The target is a DUF7344 domain-containing protein from Natrialbaceae, possibly one domain of the full protein: MDREETPREQFDEVFRALADRQRRIALACLLESERALTITELANEIIVREDETRETAPPAGELGRVRIELYHKQLPLLAESDLVRYSADRDRVEPTDRVDEIDSFLPVE

The starting design is an 83-residue minibinder: MSKKKKKKKKKRRKLIKKIIKELIKEENDEDLPEQDTYFKEYLHSEAEDIIDKDVDPKKFEKKVKKTVKKVFKKFIKLFKKSK

Modelled complex:
């Protein structure tokens, strides 16, 4: 079952993960942070970053929505692509070394 | 959101699709995979970030073209570097 991954197969998985703006912002926040973040901390950073590009204030309850999206959808997808390490037990999110290889595709400031 | 803003967004999404289609056709190189659908989805997602910025129509098209070309060049670099 093990086989050498081709460059195309490696990039397909990564760009599948990067095809969502919220996931790109999450990875950028993790890279800029210099420490592991909780889901709540990551959600707040995402909302701050999105607020800078918005014309209107975020909807009420946005933190709860972003946390739910991170827990149920975004972090599992990022972990499947080996872009984050996430431990629900410890509530800690960290980027992997793989993110350094594709940081030019992220909105890093 | 008003009906005018919804029409503006719909028009801008159509323009983005046209620009990306034209770029892929112009840059279709035998060295690149023809069916990298996830990169295309990423490219659309990057271009759609521009939709909500309140720039005039001429500046919008120019900004989308610049962004799409820049991202595509980064992809070609990464793909060829890994071969």
């Amino acid at each position: 079952m093990d086989r050498e991954e081709t460059p195309r197969e490696q990039f397909d998985e990564v760009f599948r993960a990067l095809a969502d703006r919220q996931r790109r912002i999450a990875l950028a926040c993790l890279l800029e942070s210099e420490r592991a973040l909780t889901i709540t901390e990551l959600a707040n950073e995402i909302i701050v970053r999105e607020d800078e590009t918005r014309e209107t204030a975020p909807p009420a309850g946005e933190l709860g929505r972003v946390r739910i999206e991170l827990y149920h959808k975004q972090l599992p997808l990022l972990a499947e692509s080996d872009l984050v390490r996430y431990s629900a037990d410890r509530d800690r999110v960290e980027p992997t070394d793989r993110v350094d290889e594709i940081d030019s595709f992220l909105p890093v400031e | 959101m008003s009906k005018k803003k919804k029409k503006k967004k719909k028009k801008r999404r159509k323009l983005i699709k046209k620009i990306i289609k034209e770029l892929i056709k112009e840059e279709n190189d035998e060295d690149l995979p023809e069916q990298d659908t996830y990169f295309k989805e990423y490219l659309h997602s990057e271009a759609e970030d521009i939709i909500d910025k309140d720039v005039d129509p001429k500046k919008f098209e120019k900004k989308v073209k610049k962004t799409v070309k820049k991202v595509f060049k980064k992809f070609i670099k990464l793909f060829k570097k890994s071969k």

The site on the target is mostly helical. Phe11, Phe15, Leu18 and Phe105 form a hydrophobic patch, bordered by Ala19, the acidic Asp12, and the basic Arg8, Arg16, Arg21 and Arg24. The binder meets it mainly with its second helix, which carries Tyr38, Phe39, Tyr42, Ser45, Glu46 and Asp49, and its third, which carries Lys74, Phe75, Leu78 and Phe79. All structures and binding effects described here are computed, not measured. Each step modifies the current lead, initially the starting design, and is compared with it.

## Step 1: Thr37Pro

Thr37Pro, in the binder's second helix, is predicted to be damaging. Thr37 has no persistent contact with the target, yet with proline the model cannot place the binder reliably. Proline lacks a backbone NH and restricts backbone angles, so it may distort the way this helix begins. The starting design remains the lead.

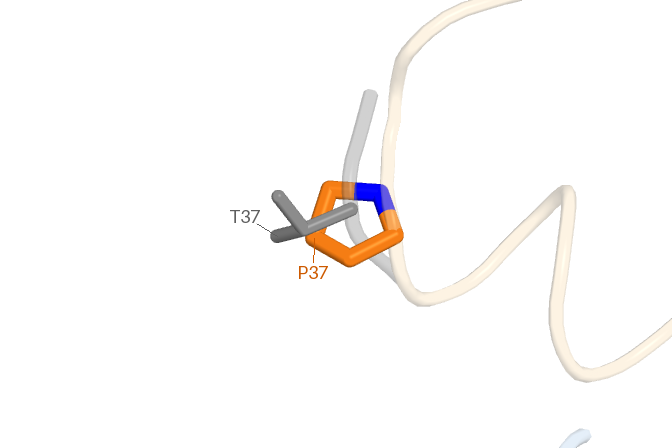
Thr37Pro, with the old side chain in gray and the new in orange; target residues are blue in these close-ups, though none is near enough to appear here. Throughout, dashed lines are the polar contacts of just the one model drawn; some don't hold up in repeat predictions, and the text doesn't count them.

## Step 2: Tyr38Gly and Ser82Ala

With Tyr38Gly and Ser82Ala together, predicted binding is improved. Tyr38 lies against the target's Asp12, Phe15 and Arg16, whereas Gly38 hydrogen-bonds to Asp12 through its backbone. The binder's Glu41 gains a salt bridge with target Arg16, and its Leu78 reaches target Phe15. Near the binder's C-terminus, Ala82 touches target Phe11 just as serine does.

Removing the bulky ring may let the second helix settle closer, although the two substitutions cannot be credited separately. Both enter the current lead.

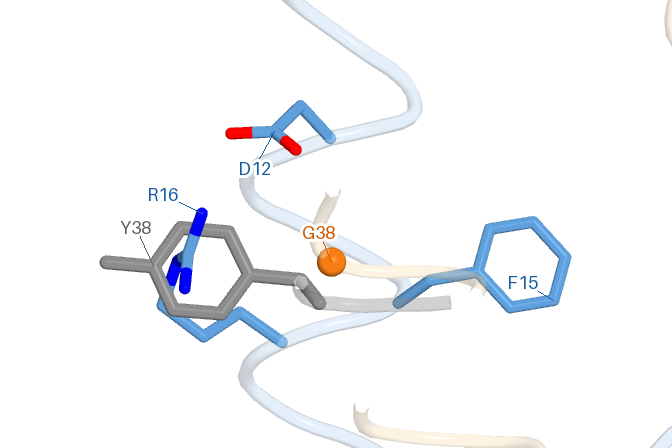
Tyr38Gly beside the target's Asp12, Phe15 and Arg16.

## Step 3: Lys74Asp

Lys74Asp, in the third helix, is predicted to be tolerated. Lys74 hydrogen-bonds to the backbone of target Ser104 and leans on target Phe105. Aspartate keeps only the Phe105 contact. Since even a charge reversal makes little difference, the hydrogen bond probably contributes little. The lead keeps lysine.

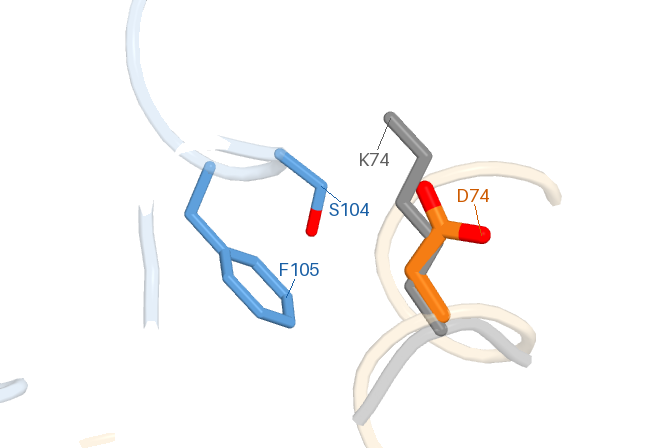
Lys74Asp near the target's Ser104 and Phe105.

## Step 4: Tyr42Lys and Leu78Trp

Tyr42Lys with Leu78Trp scores far below the current lead. Tyr42 nestles among the target's Phe15, Leu18, Arg24 and Phe105 and hydrogen-bonds to the Phe105 backbone, while Leu78 fits against target Phe11, Phe15 and Phe105. After the change, no dependable binding arrangement emerges.

Lysine would bring a charge into a hydrophobic patch and next to an arginine, and tryptophan may be too large for the leucine's space. Either could be responsible, and neither is kept.

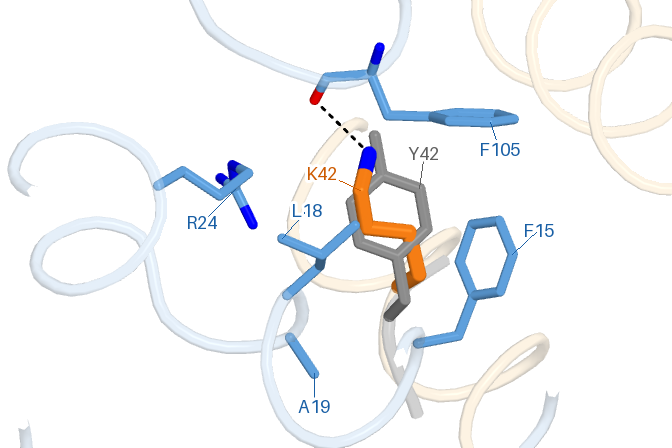
Tyr42Lys among the target's Phe15, Leu18, Ala19, Arg24 and Phe105.

## Step 5: Gly38Ala and Leu78Met

The combination of Gly38Ala and Leu78Met is expected to hurt. Met78 reaches the same target phenylalanines as leucine. Ala38 touches target Asp12, Phe15 and Arg16 but lacks glycine's backbone hydrogen bond to Asp12. The binder's Glu41 also loses its salt bridge with Arg16, and its Asp36 comes close to the like-charged Asp12.

A new backbone hydrogen bond from binder Ser45 to target Arg24 apparently does not compensate. Even a methyl group at position 38 may displace the helix, though methionine could share the blame. The lead stays as it is.

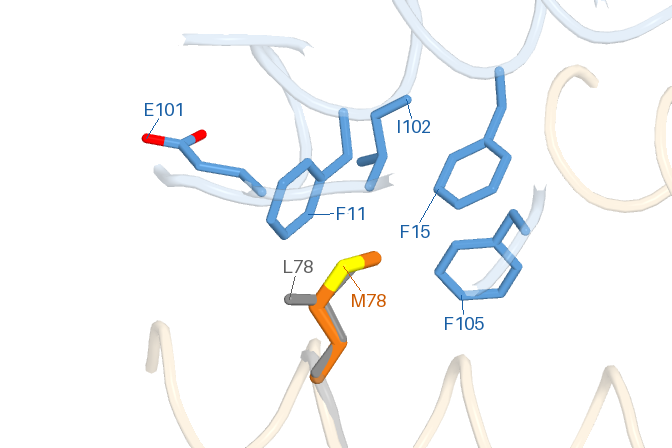
Leu78Met with the target's Phe11, Phe15, Glu101, Ile102 and Phe105.

## Step 6: Asp49His and Phe79Tyr

Asp49His plus Phe79Tyr leaves predicted binding essentially unchanged. Asp49, in the second helix, touches target Arg21 and forms a salt bridge with target Arg24. Histidine gives up that bridge but hydrogen-bonds to Arg21. In the third helix, Tyr79 keeps phenylalanine's contact with target Arg8 and loses the one with Phe11, while binder Pro33 slips away from Arg8.

These contacts may be secondary, or the gains and losses may cancel. The pair is not adopted.

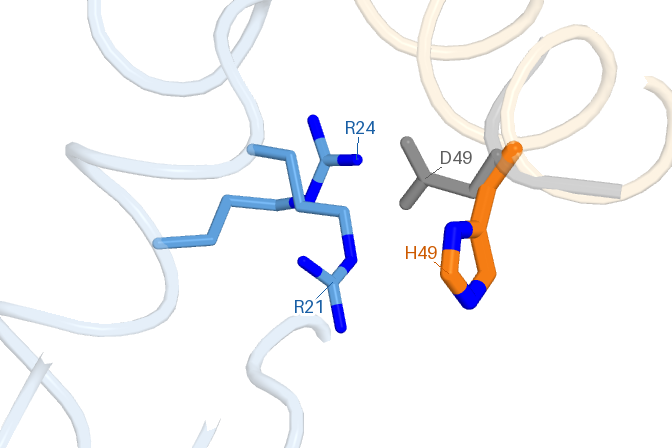
Asp49His facing the target's Arg21 and Arg24.

## Step 7: Ser45Trp and Phe75Ile

Predicted binding is sharply reduced by Ser45Trp with Phe75Ile. Ser45 sits against target Ala19 and hydrogen-bonds to target Arg24, and tryptophan retains only the Ala19 contact. Ile75 still meets target Phe15 and Phe105. Elsewhere, the binder's Glu41, Glu46 and Val71 lose close packing with the target's Arg16, Arg24 and Phe105, respectively.

Such scattered losses suggest that a large ring at position 45 wedges the surfaces apart, although the smaller side chain at 75 may also fill the patch less well. Both are discarded.

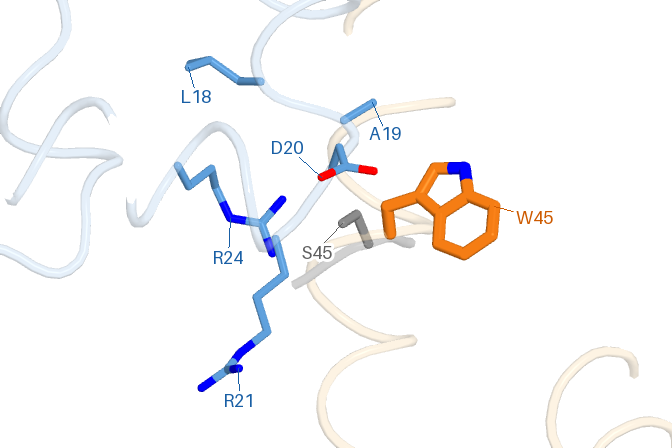
Ser45Trp beside the target's Leu18, Ala19, Asp20, Arg21 and Arg24.

## Step 8: Val71Leu

Val71Leu, in the third helix, is predicted to be advantageous. Valine rests against target Phe105, while leucine only grazes it, so the contacts do not explain the gain. Leucine generally suits a helix better than the β-branched valine and may steady the binder's own fold. Leu71 joins the current lead.

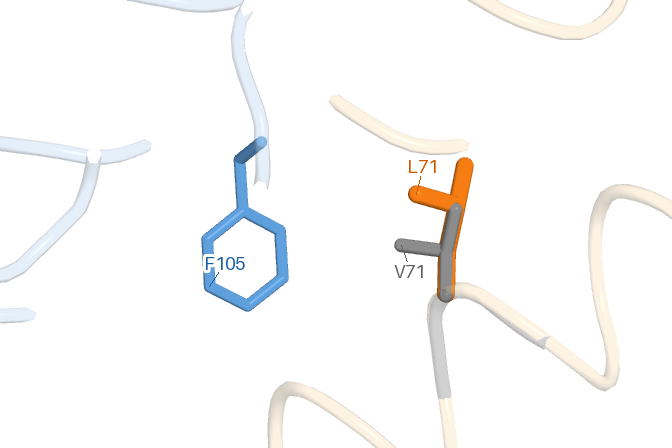
Val71Leu next to the target's Phe105.

## Step 9: Asp49Glu and Lys74Gln

Asp49Glu with Lys74Gln scores level with the current lead. The longer Glu49 keeps the salt bridge to target Arg24 and adds one to Arg21. Gln74 stays against target Phe105 but loses the hydrogen bond to the Ser104 backbone, and binder Asp31 gains a backbone hydrogen bond with target Arg8.

Together with steps 3 and 6, this suggests that positions 49 and 74 are permissive, and that an extra salt bridge need not bring a net gain. Neither substitution is carried forward.

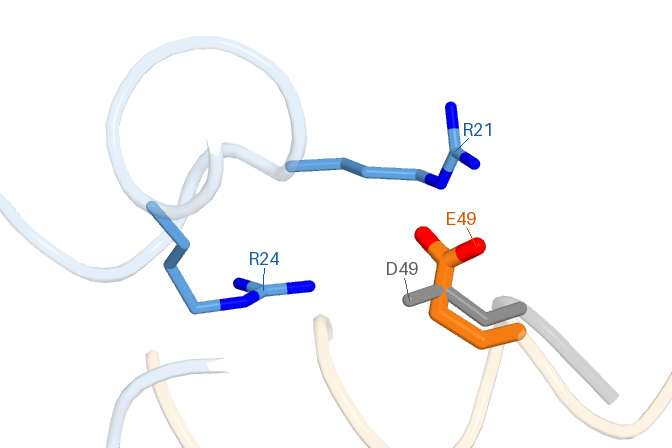
Asp49Glu alongside the target's Arg21 and Arg24.

## Step 10: Pro33Gly and Phe79Tyr

Pro33Gly and Phe79Tyr are predicted to be tolerated as a pair. In the loop before the second helix, Gly33 keeps little of proline's contact with target Arg8. Tyr79 touches target Arg8 and Phe11, as phenylalanine does, and adds a hydrogen bond to Arg8. That arginine also gains a backbone hydrogen bond with binder Asp31 and a salt bridge with binder Asp36.

Polar contacts at an exposed edge compete with water, which may be why they bring no overall benefit. The lead is unchanged.

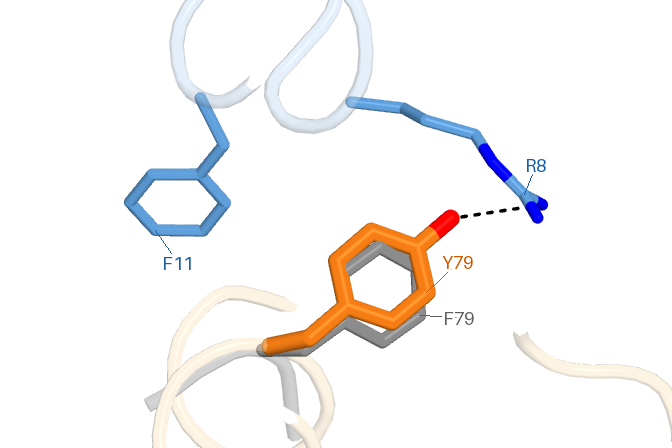
Phe79Tyr with the target's Arg8 and Phe11.

## Step 11: Pro33Ala and Gly38Ala

Pro33Ala with Gly38Ala scores below the current lead. Ala33 no longer holds target Arg8, although binder Gln35 now touches it. Ala38 again trades the backbone hydrogen bond to target Asp12 for contacts with Asp12, Phe15 and Arg16, and binder Glu41 loses its close packing with Arg16.

The resemblance to step 5, and the tolerance of glycine at 33 in step 10, point toward Ala38 as the likelier cause without isolating it. The lead keeps Pro33 and Gly38.

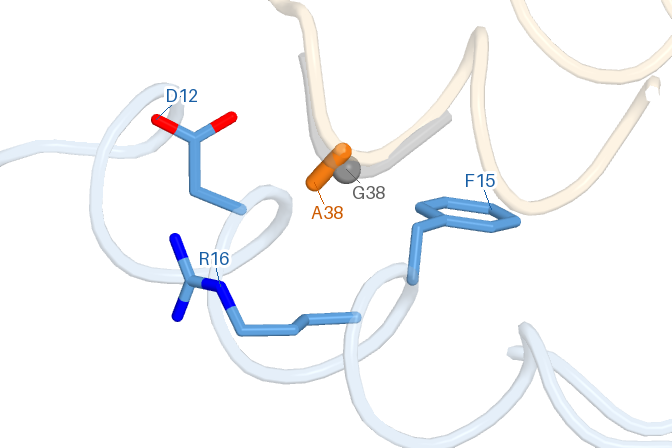
Gly38Ala against the target's Asp12, Phe15 and Arg16.

## Step 12: Leu78Ile

With Leu78Ile, predicted binding is about the same. Isoleucine meets the target's Phe11, Phe15 and Phe105 just as leucine does, and binder Leu71 gains contact with Phe105. The patch seems to accept either shape of a hydrophobic side chain this size. Leu78 stays.

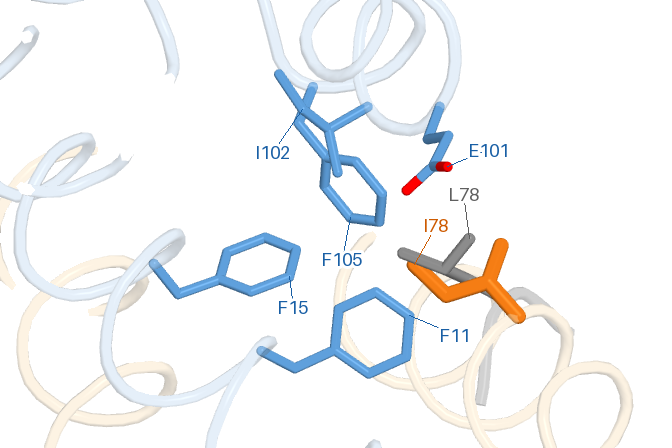
Leu78Ile among the target's Phe11, Phe15, Glu101, Ile102 and Phe105.

## Step 13: Ser45Leu and Phe79Ile

Ser45Leu combined with Phe79Ile is predicted to be damaging. Leu45 touches target Ala19 but cannot make serine's hydrogen bond to Arg24, and Ile79 only brushes target Arg8 and Phe11. Binder Glu41 loses packing with target Arg16, while the binder's Leu71 and Ala82 gain contacts with target Phe105 and Pro7, respectively.

As in step 7, a larger side chain at 45 accompanies a lost hydrogen bond and a poorer outcome. This suggests a need for something small and polar there, though Ile79 may contribute. Neither is retained.

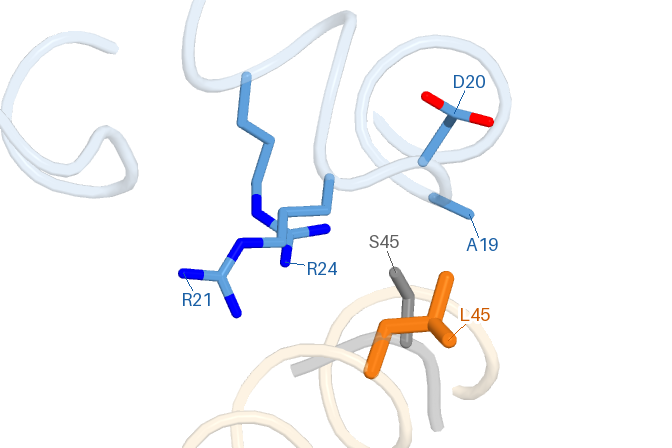
Ser45Leu near the target's Ala19, Asp20, Arg21 and Arg24.

## Step 14: Thr37Tyr

Thr37Tyr is expected neither to help nor to hurt. In the current lead, Thr37 hydrogen-bonds to target Arg16, whereas tyrosine makes only glancing contact with Asp12 and Arg16. The position evidently has room for a large ring, which supports the idea that proline's problem in step 1 lies in the backbone. Threonine remains.

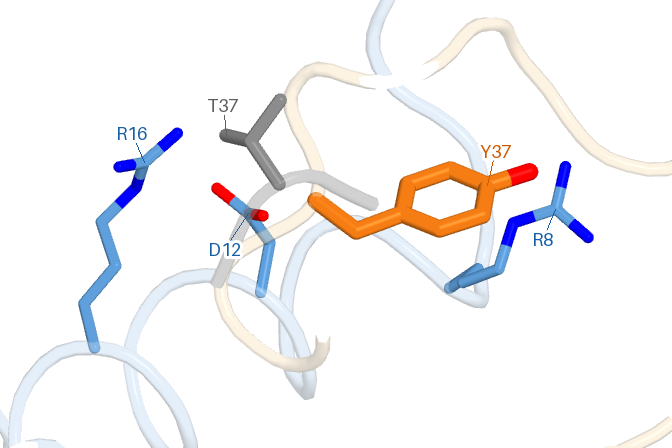
Thr37Tyr with the target's Arg8, Asp12 and Arg16.

## Step 15: Gly38Lys and Phe39Tyr

Gly38Lys together with Phe39Tyr is predicted to be severely damaging. Tyr39 preserves phenylalanine's contact with target Phe15. Lys38 presses against target Asp12, Phe15 and Arg16, while the backbone hydrogen bond to Asp12 disappears, as does the salt bridge between binder Glu41 and Arg16.

Lysine probably crowds this spot and may repel Arg16, although the added hydroxyl at 39 could also be costly. The pair is dropped.

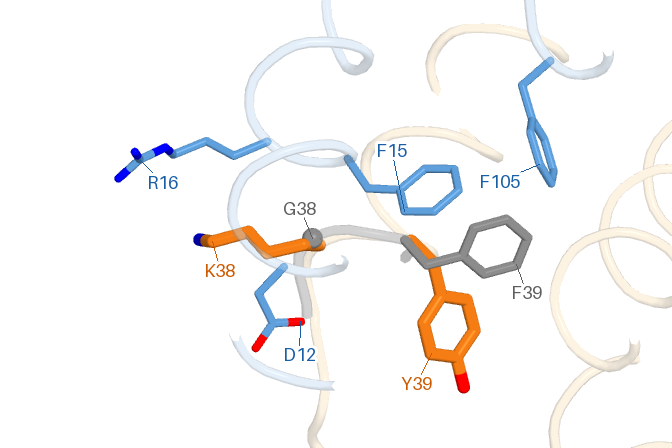
Gly38Lys and Phe39Tyr with the target's Asp12, Phe15, Arg16 and Phe105.

## Step 16: Asp36Ile and Phe79Val

Asp36Ile with Phe79Val scores above the current lead. Asp36, in the loop before the second helix, sits near the like-charged target Asp12. Isoleucine removes that charge and makes little contact itself, while binder Gln35 comes to rest against Asp12. Val79 gives up target Phe11 but keeps contact with Arg8 and adds a backbone hydrogen bond to it.

Relief of charge repulsion is a plausible explanation, but the contribution of each substitution is unknown. Both are carried forward.

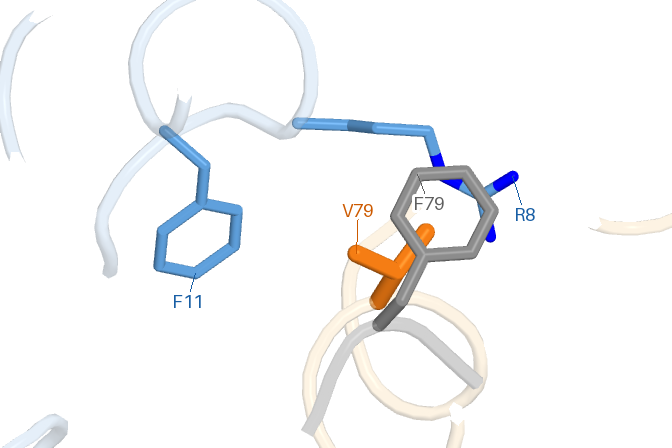
Phe79Val beside the target's Arg8 and Phe11.

## The resulting design

The best design overall carries Asp36Ile, Tyr38Gly, Val71Leu, Phe79Val and Ser82Ala. It scores far above the starting design, and its interface is predicted with confidence.

Its sequence is: MSKKKKKKKKKRRKLIKKIIKELIKEENDEDLPEQITGFKEYLHSEAEDIIDKDVDPKKFEKKVKKTVKKLFKKFIKLVKKAK

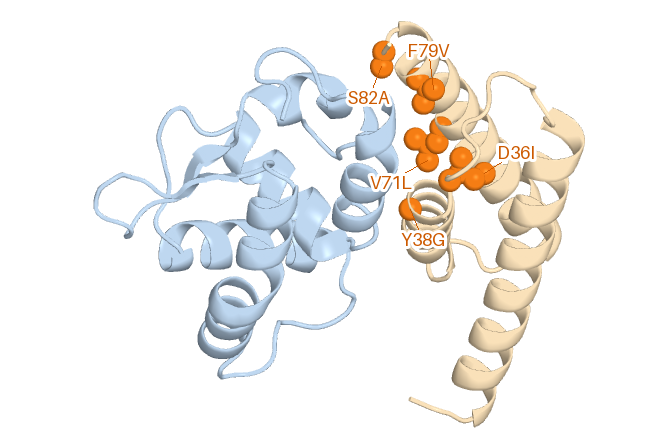
The whole final complex, with the target in pale blue, the binder in pale orange and side chains that differ from the start as orange spheres.

## What this target wants

The predictions favor a hydrophobic center, with binder Phe39, Tyr42, Phe75 and Leu78 covering the target's Phe11, Phe15, Leu18 and Phe105. Tyr42 also hydrogen-bonds to the Phe105 backbone, and isoleucine serves as well as leucine at 78. Leucine is preferred to valine at 71, perhaps for the binder's own stability.

Along the second helix, the favored designs have small residues where the surfaces meet closely: glycine at 38, whose backbone reaches target Asp12, and serine at 45, which hydrogen-bonds to target Arg24. Acidic binder residues at 41, 46 and 49 pair with the target's Arg16, Arg21 and Arg24, while an uncharged residue at 36 avoids repelling Asp12. Binder positions 49, 74 and 79 appear to allow some variety.

The predictions disfavor proline at 37, any of the tested side chains in place of Gly38, bulk at 45, and lysine at 42 combined with tryptophan at 78. Apart from the proline, these warnings rest on paired substitutions, so the role of each residue remains an inference.